# Nanobody substitutions against a bacterial glyoxalase family protein

Target sequence: MTKIDHVAMYVEDLEKTRDFFIKYFHATSNEGYHNQTTHFRSYFLSFEGGARLEIMNKRSVVINRLKQEATGYIHIAFSVGNKEKVDALTSLLKKDGYEVVSRPRTTGDGYYESCIVGVEENLIEITE

Starting nanobody: QVQLQESGGGLVQAGGSLRLSCAASGTTVSLYRMGWYRQAPGKEREFVATILRIGILTYADSVKGRFTISRDNAKNTVYLQMNSLKPEDTAVYYCAVARFGGSRNEEFYDYWGQGTQVTVSS

A model of the two together, with the target as the first chain:
């Protein structure tokens, strides 16, 4: 059976990114990996099922300079269980100063979701 | 070294306009969240406006429709156009950059300018 084992992203600040997902999405982090020769560092973040999120850094990473929609992966969506939890998490993130791109609503294709700008300006969808 | 230099403050009559500038060195204004904050005498510093790396703009409710944040990447400069100024807009205005944060809360801003005084007379 083929399934997504994990998705991966480079970030500038591993610990702040890890702590963001722990705080808002209840992630569990492994102890991390550090290649002392290459300065590659990573954490695997696990959730209550589904694929893991790998966050990575090394000295050569650069800020994504694209400001428009570009081809490639665009966001990660998290299922949080129900509409009330979508509303609550979106409100908490807004209160904590994160921008809400789309307020919770039922999309044209039938999903109840919101979209926010999370840590390091990564787009995150919150769905039931 | 990251340095932010605000300019454009001054004394203006109510209803008037000012444009503040924040010239940056040691960082690139198009790559990070940039923000404007203000502090009136005896009050806590408060959020005014922010522009995200990805281009989203957010304003405090008290300034929506009157203030516009923008940036000029060629000049490495962020602006705050302030129209329809009111006496309650009187404050020191600060420019700030957040290199790693995803939030507009002050603790995520790494570097702050020295501030420029805006005084709005009635």
């Amino acid at each position: 059976m083929t399934k997504i084992d994990h998705v991966a992203m480079y970030v500038e600040d591993l610990e702040k990114t890890r702590d963001f997902f722990i705080k808002y999405f209840h992630a569990t982090s492994n102890e991390g990996y550090h290649n002392q020769t290459t300065h590659f560092r990573s954490y695997f973040l696990s959730f209550e099922g589904g694929a893991r999120l790998e966050i990575m850094n090394k000295r050569s990473v650069v800020i994504n300079r694209l400001k428009q929609e570009a081809t490639g992966y665009i966001h990660i969506a998290f299922s949080v269980g129900n509409k009330e939890k979508v509303d609550a998490l979106t409100s908490l993130l807004k209160k904590d100063g994160y921008e809400v791109v789309s307020r919770p609503r039922t999309t044209g294709d039938g999903y109840y979701e919101s979209c926010i700008v999370g840590v390091e300006e990564n787009l995150i969808e919150i769905t039931e | 070294q990251v340095q932010l230099q605000e300019s454009g403050g001054g004394l203006v009559q109510a209803g008037g306009s000012l444009r503040l500038s924040c010239a940056a060195s040691g960082t690139t204004v198009s790559l990070y969240r940039m923000g404007w904050y203000r502090q009136a005498p005896g009050k806590e510093r408060e959020f005014v406006a922010t522009i995200l790396r990805i281009g989203i703009l957010t304003y405090a409710d008290s300034v929506k429709g009157r203030f516009t944040i923008s940036r000029d990447n060629a000049k490495n400069t962020v602006y705050l156009q302030m129209n329809s100024l009111k006496p309650e807009d009187t404050a020191v205005y600060y420019c700030a950059v957040a290199r790693f944060g995803g939030s507009r809360n002050e603790e995520f801003y790494d570097y702050w300018g020295q501030g420029t005084q805006v005084t709005v007379s009635s």

The site combined the target's Ile63–Leu66 loop with an acidic surface spanning Glu12, Asp13, Asp96–Glu99 and Val117–Leu123. All structures and binding outcomes here were computed, not measured. Each design was compared with the template, the best sequence up to that point. Substitutions refer to the nanobody, and numbering is sequential along each chain.

## Design 1: Ile54→Arg and Asn105→Leu

Ile54→Arg with Asn105→Leu was predicted to strengthen binding. In CDR2, Ile54 had packed on target Val117, whereas the longer arginine lay against Leu66, Glu121 and Leu123 and added a hydrogen bond to the Glu121 backbone. In CDR3, Leu105 traded a hydrogen bond to the target's Asp96 backbone for packing on Asp96 and Gly97. Either change could have supplied the gain, and both entered the template.

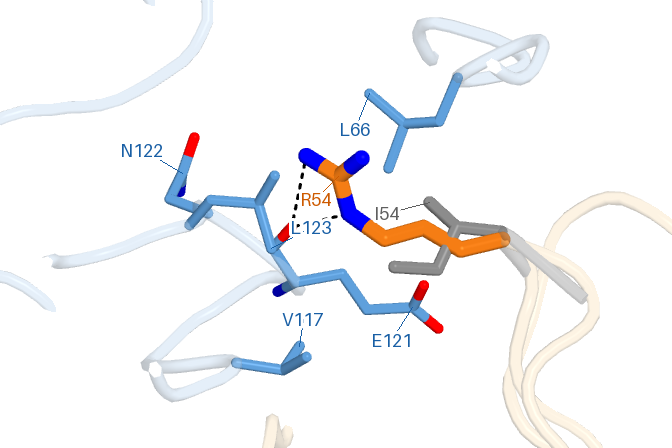
Ile54→Arg near target Leu66, Glu121 and Leu123, with the old side chain gray, the new one orange and target residues blue. Each close-up shows one of several predicted models, with close polar atoms joined by dashes; the description keeps to bonds found in a majority of the models.

## Design 2: Tyr32→Arg and Arg53→Leu

Computed binding went down with Tyr32→Arg and Arg53→Leu. Arg32 in CDR1 exchanged packing on target Ile63 for a salt bridge with Glu12. Leu53 in CDR2 lost the arginine's packing along target Ile63, Arg65 and Leu66 and its hydrogen bonds to the Asn64 and Glu120 backbones, which may have outweighed the new bridge.

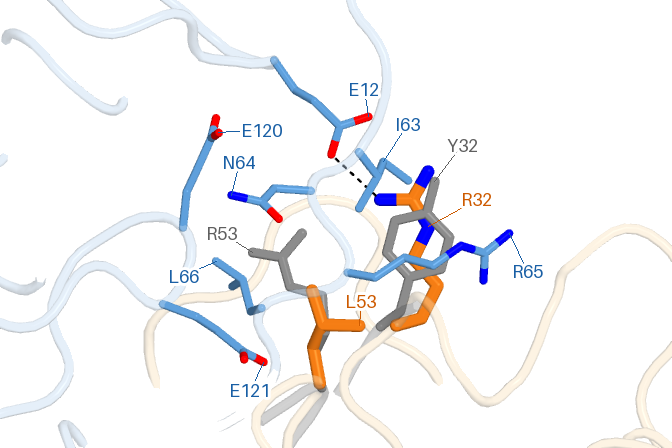
Arg53→Leu and Tyr32→Arg near target Glu12, Ile63–Leu66 and Glu120.

## Design 3: Arg33→Leu and Gly102→Gln

Arg33→Leu with Gly102→Gln scored far below the template, and no reliable complex emerged. Leucine could not reproduce the salt bridge from CDR1's Arg33 to target Glu99. Gly102 in CDR3 had skimmed target Gly97–Glu99 and Val117–Glu120, where glutamine might not fit. Either could have been responsible.

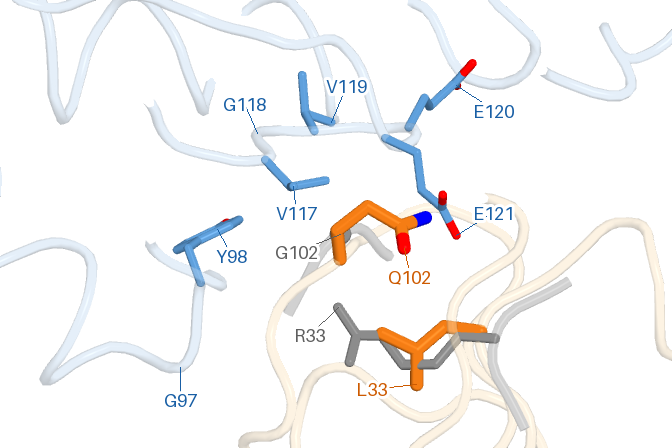
Gly102→Gln and Arg33→Leu near target Gly97, Tyr98 and Val117–Glu121.

## Design 4: Arg54→Phe

Arg54→Phe was predicted to weaken binding. The ring still touched target Leu66 but lay toward Lys67 and Gln68, giving up Leu123 and the hydrogen bonds with Glu121. This position seemed to reward a flexible hydrogen-bond donor over hydrophobic bulk.

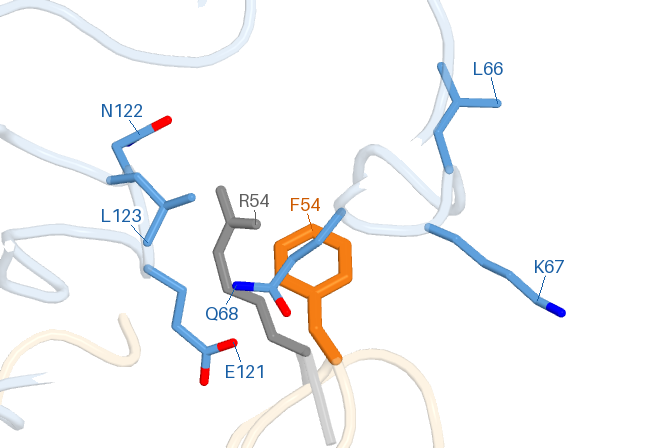
Arg54→Phe near target Leu66–Gln68, Glu121 and Leu123.

## Design 5: Ile56→Leu and Ser103→Ala

With Ile56→Leu and Ser103→Ala, computed binding fell sharply and the nanobody could not be placed with confidence. Ile56 in CDR2 had only grazed target Glu99, Val101 and Val117. Ser103 in CDR3 had packed on target Gly97 and Tyr98 and hydrogen-bonded to the Asp96 backbone. Losing its hydroxyl was a plausible cause, though this was not tested alone.

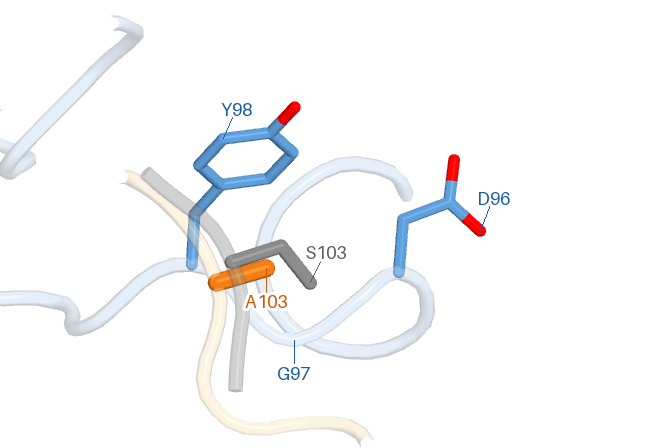
Ser103→Ala near target Asp96, Gly97 and Tyr98.

## Design 6: Thr28→Glu

Thr28→Glu scored above the template. This CDR1 position had made no lasting contact, and glutamate supplied the reach and negative charge for a salt bridge with target Arg65. That pairing probably explained the gain, and Glu28 was carried forward.

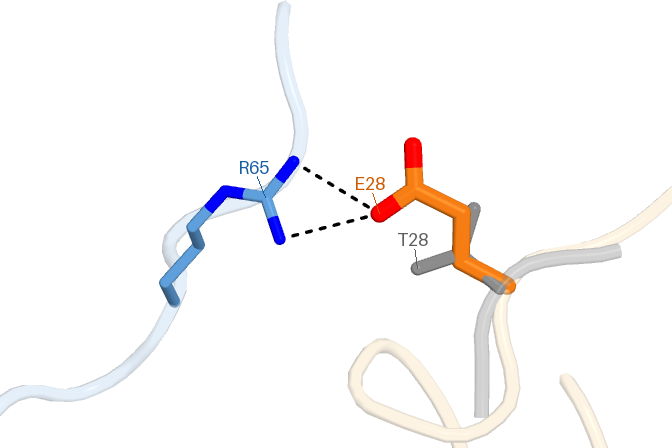
Thr28→Glu beside target Arg65.

## Design 7: Tyr32→Ser and Arg53→Ser

Together, Tyr32→Ser and Arg53→Ser were predicted to destabilize the complex. In the template, Tyr32 packed on target Glu12 and Ile63 and hydrogen-bonded to Glu12, all of which serine lost. Ser53 gained a hydrogen bond to target Glu121 but no longer reached Asn64 or Leu66. The bridge from Glu28 to target Arg65 also disappeared, so shortening these side chains seemed to disturb their neighbors too.

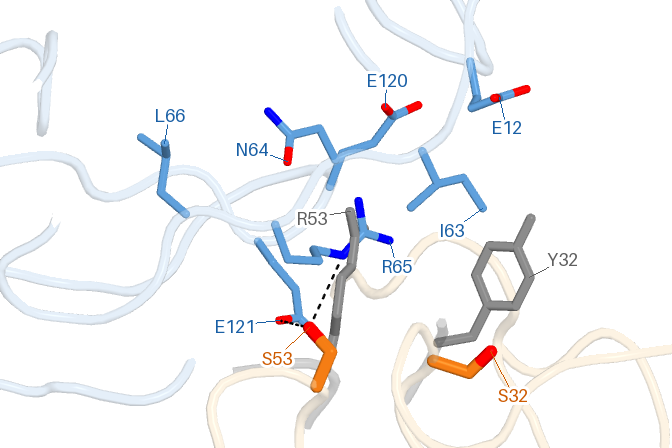
Arg53→Ser and Tyr32→Ser near target Glu12, Ile63–Leu66 and Glu121.

## Design 8: Tyr32→Arg

Tyr32→Arg alone left computed binding about level, and the template kept tyrosine. A salt bridge with target Glu12 replaced the ring's hydrogen bond and packing, apparently an even trade. This pointed to Leu53 as the likelier liability in design 2.

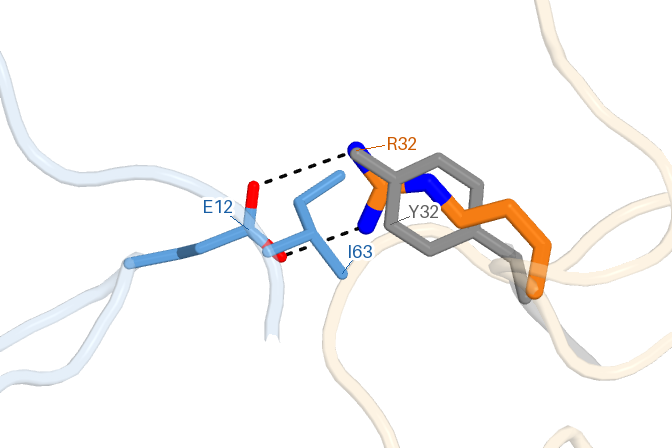
Tyr32→Arg near target Glu12 and Ile63.

## Design 9: Arg53→Asp and Phe100→Gly

The pair Arg53→Asp and Phe100→Gly scored far below the template and gave no dependable binding pose. Aspartate put a short, negative side chain where arginine had reached the target's Asn64–Leu66 stretch, close to acidic Glu121. Glycine removed the CDR3 ring that had packed on target Glu12 and Asp13. Both repulsion and lost packing could have contributed.

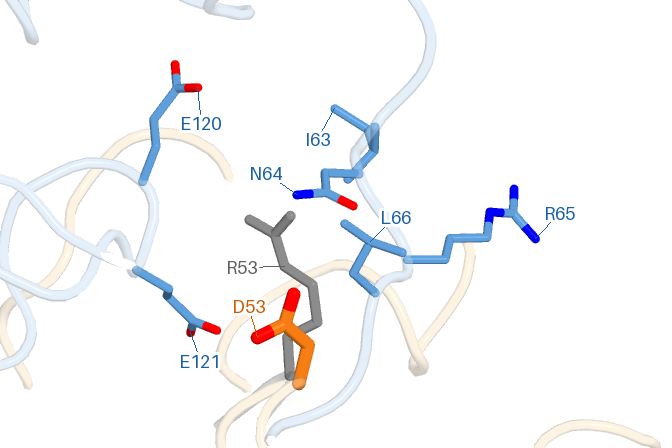
Arg53→Asp near target Ile63–Leu66, Glu120 and Glu121.

## Design 10: Glu28→Trp and Tyr32→His

Glu28→Trp with Tyr32→His lowered computed binding. Tryptophan gave up the salt bridge with target Arg65 and found no stable partner. The smaller histidine lost target Glu12 and only brushed Ile63. Neither ring replaced the polar contact it removed.

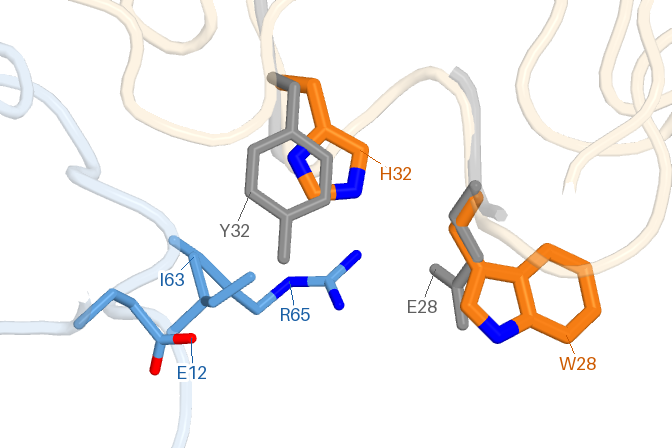
Tyr32→His and Glu28→Trp near target Glu12, Ile63 and Arg65.

## Design 11: Arg53→Leu and Leu105→Ala

Arg53→Leu and Leu105→Ala were predicted to weaken binding greatly. Leu53 retained target Leu66 and the main-chain hydrogen bond to Glu121, but lost Asn64 and Arg65. Ala105 hardly reached target Asp96, where leucine had covered both Asp96 and Gly97. Nearby, Arg104 lost its hydrogen bond to the target's Gly97 backbone, suggesting that both CDR2 and CDR3 had loosened.

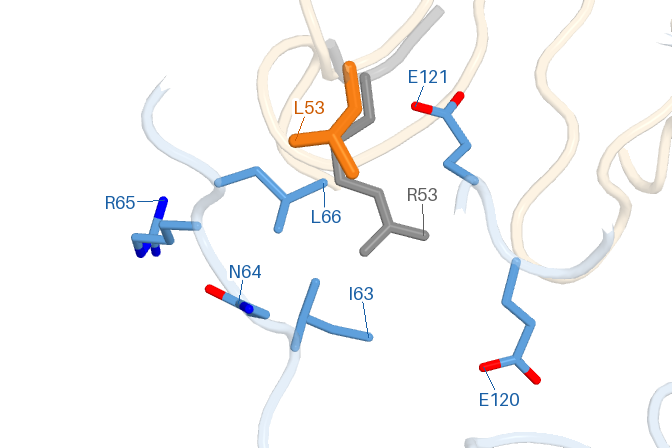
Arg53→Leu near target Ile63–Leu66, Glu120 and Glu121.

## Design 12: Tyr32→Arg and Leu52→Ile

Computed binding went up with Tyr32→Arg and Leu52→Ile, and both joined the template. Arg32 formed a salt bridge with target Glu12 and this time also packed on Ile63. In CDR2, Ile52 touched the same target residues as leucine: Glu99, Val117 and Glu121. Its neighbor Arg53 gained packing on Ile63 and Glu121 and a salt bridge with Glu121. Since Arg32 alone had been neutral, isoleucine probably made the difference, alone or together with Arg32, perhaps because its branching near the backbone helped position the loop.

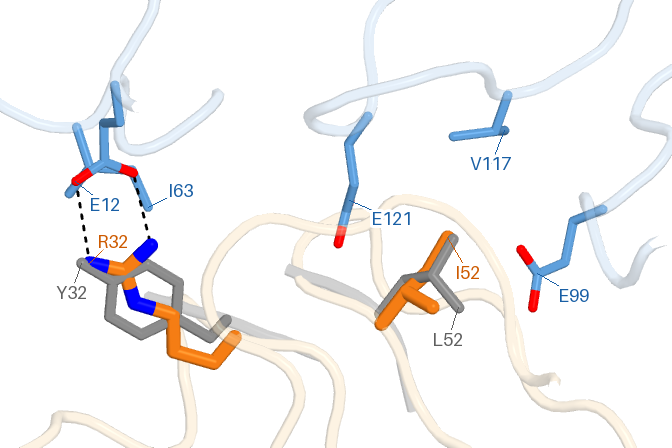
Leu52→Ile and Tyr32→Arg near target Glu12, Ile63, Glu99, Val117 and Glu121.

## Design 13: Gly101→Ser

Gly101→Ser was predicted to destabilize the complex severely. Glycine at this CDR3 position had no steady partner, whereas serine packed on and hydrogen-bonded with target Glu120 and Glu121. These added contacts did not explain the loss. The loop may have needed a backbone shape that only glycine adopts easily.

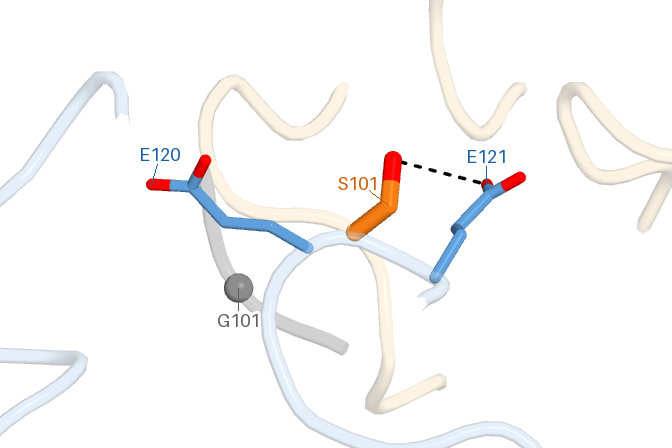
Gly101→Ser beside target Glu120 and Glu121.

## Design 14: Arg53→Phe

On its own, Arg53→Phe scored far below the template. The ring packed on target Arg65 and Lys67 and kept the main-chain hydrogen bond to Glu121. It lost the salt bridge with Glu121, the hydrogen bonds to the Asn64 and Glu120 backbones, and packing on Ile63 and Leu66. As with the other replacements here, arginine's combination of reach, charge and hydrogen-bond donors appeared hard to match.

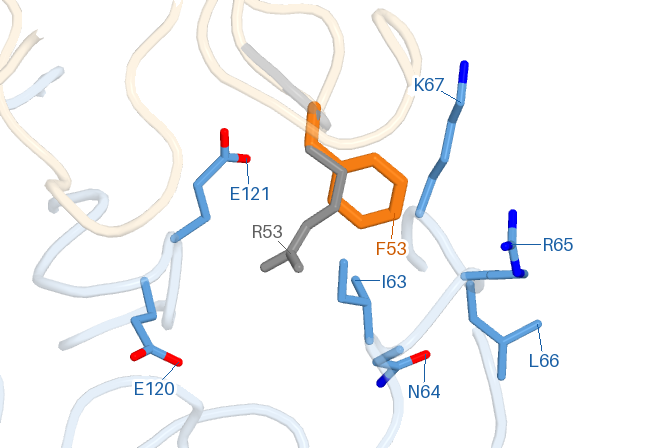
Arg53→Phe near target Ile63–Lys67, Glu120 and Glu121.

## Design 15: Ile52→Leu and Ser103→Pro

Computed binding dropped steeply with Ile52→Leu and Ser103→Pro. Leu52 kept the same partners, but the salt bridge from Arg53 to target Glu121 was lost. Proline still packed on target Gly97 and Tyr98 but could not donate a hydrogen bond to the Asp96 backbone. Leucine had been tolerated in earlier templates, so proline probably accounted for part of this large loss.

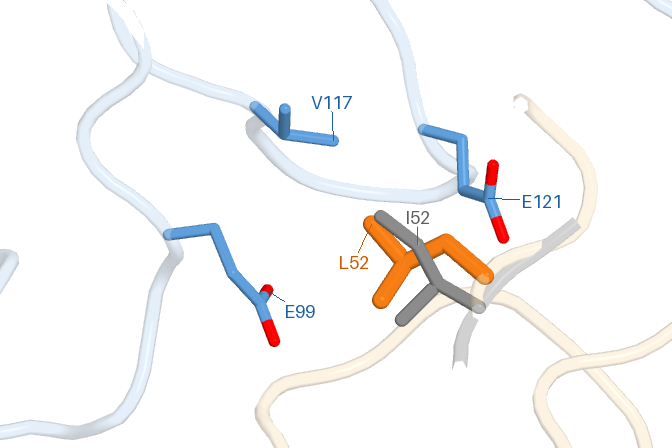
Ile52→Leu near target Glu99, Val117 and Glu121.

## Design 16: Arg33→Asp

Arg33→Asp was predicted to weaken binding drastically, leaving no convincing pose. It replaced the salt-bridge partner of target Glu99 with a like charge. Together with design 3, this suggested that the acidic patch needed a positive residue here.

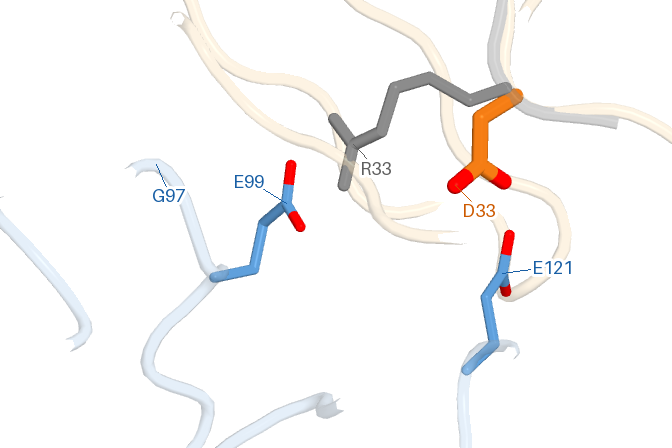
Arg33→Asp laid onto the template's pose, near target Gly97, Glu99 and Glu121.

## Design 17: Arg104→Tyr

Arg104→Tyr scored about the same as the template and was not adopted. Both residues packed on target Gly97 and formed a backbone-to-backbone hydrogen bond with it. That bond needs no particular side chain, which probably explained the tolerance at this CDR3 position.

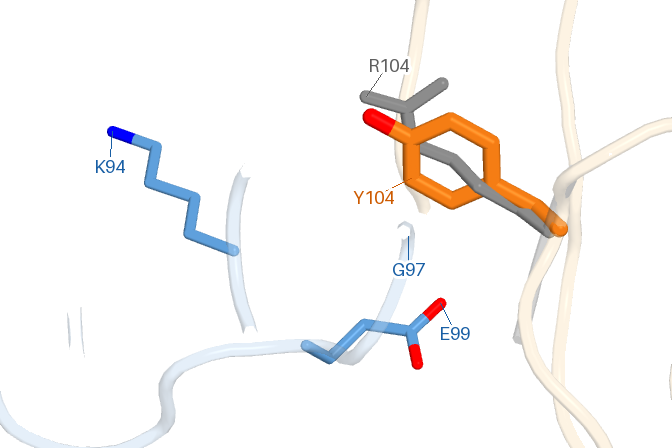
Arg104→Tyr near target Lys94, Gly97 and Glu99.

## Design 18: Ile52→Phe and Arg53→Leu

Ile52→Phe with Arg53→Leu brought a large fall in computed binding. Phe52 retained target Glu99, Val117 and Glu121, while Leu53 lost the salt bridge with Glu121 and the hydrogen bonds to the Asn64 and Glu120 backbones. The bridge from Arg33 to target Glu99 also vanished. The bulkier ring may have displaced it, but the two substitutions could not be separated.

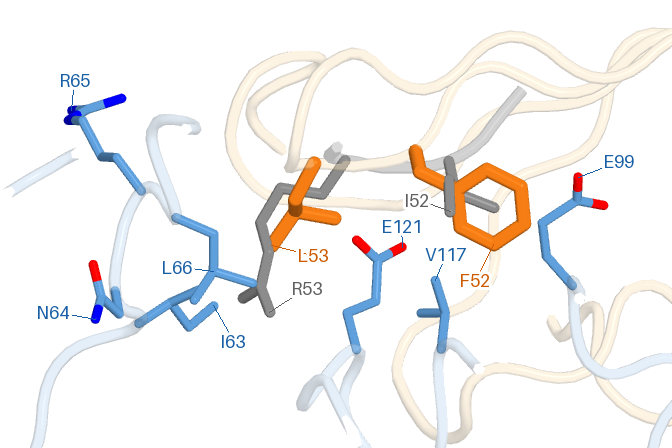
Arg53→Leu and Ile52→Phe near target Ile63–Leu66, Glu99, Val117 and Glu121.

## The final sequence

Design 12 was the best overall, with a confidently modelled interface and predicted binding far above that of the starting nanobody. It carried Thr28→Glu, Tyr32→Arg, Leu52→Ile, Ile54→Arg and Asn105→Leu.

Final nanobody: QVQLQESGGGLVQAGGSLRLSCAASGTEVSLRRMGWYRQAPGKEREFVATIIRRGILTYADSVKGRFTISRDNAKNTVYLQMNSLKPEDTAVYYCAVARFGGSRLEEFYDYWGQGTQVTVSS

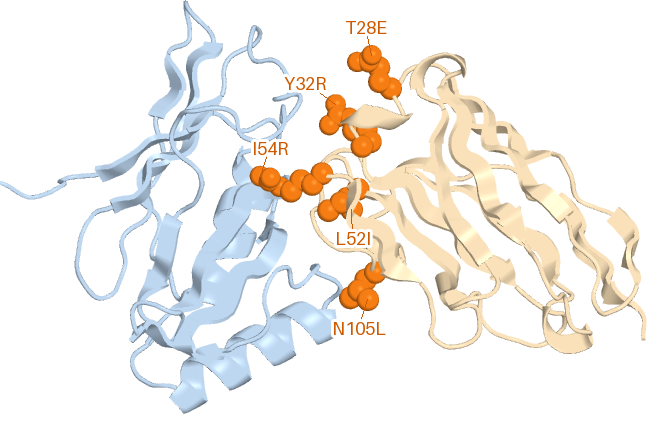
The final complex, with the target pale blue, the nanobody pale orange and side chains that differ from the start as orange spheres.

## What this target wants from a binder

The predictions favored charges matched to specific partners: binder Arg33 against target Glu99, Arg53 against Glu121 and neighboring backbone groups, and Glu28 against Arg65. Arginine also suited position 54, where it could both pack and hydrogen-bond. Position 32 accepted tyrosine or arginine, both long enough to reach target Glu12, and position 52 did best with isoleucine alongside Arg32.

In CDR3, the predictions favored keeping Gly101. Paired substitutions gave weaker support for Phe100 against target Glu12 and Asp13, glycine at 102, the Ser103 hydroxyl near Asp96, and leucine at 105. Position 104 took arginine or tyrosine equally well.

The changes to avoid were replacing Arg33 or Arg53, especially with an acid, putting phenylalanine at 54, and giving position 101 a side chain, even one that added contacts.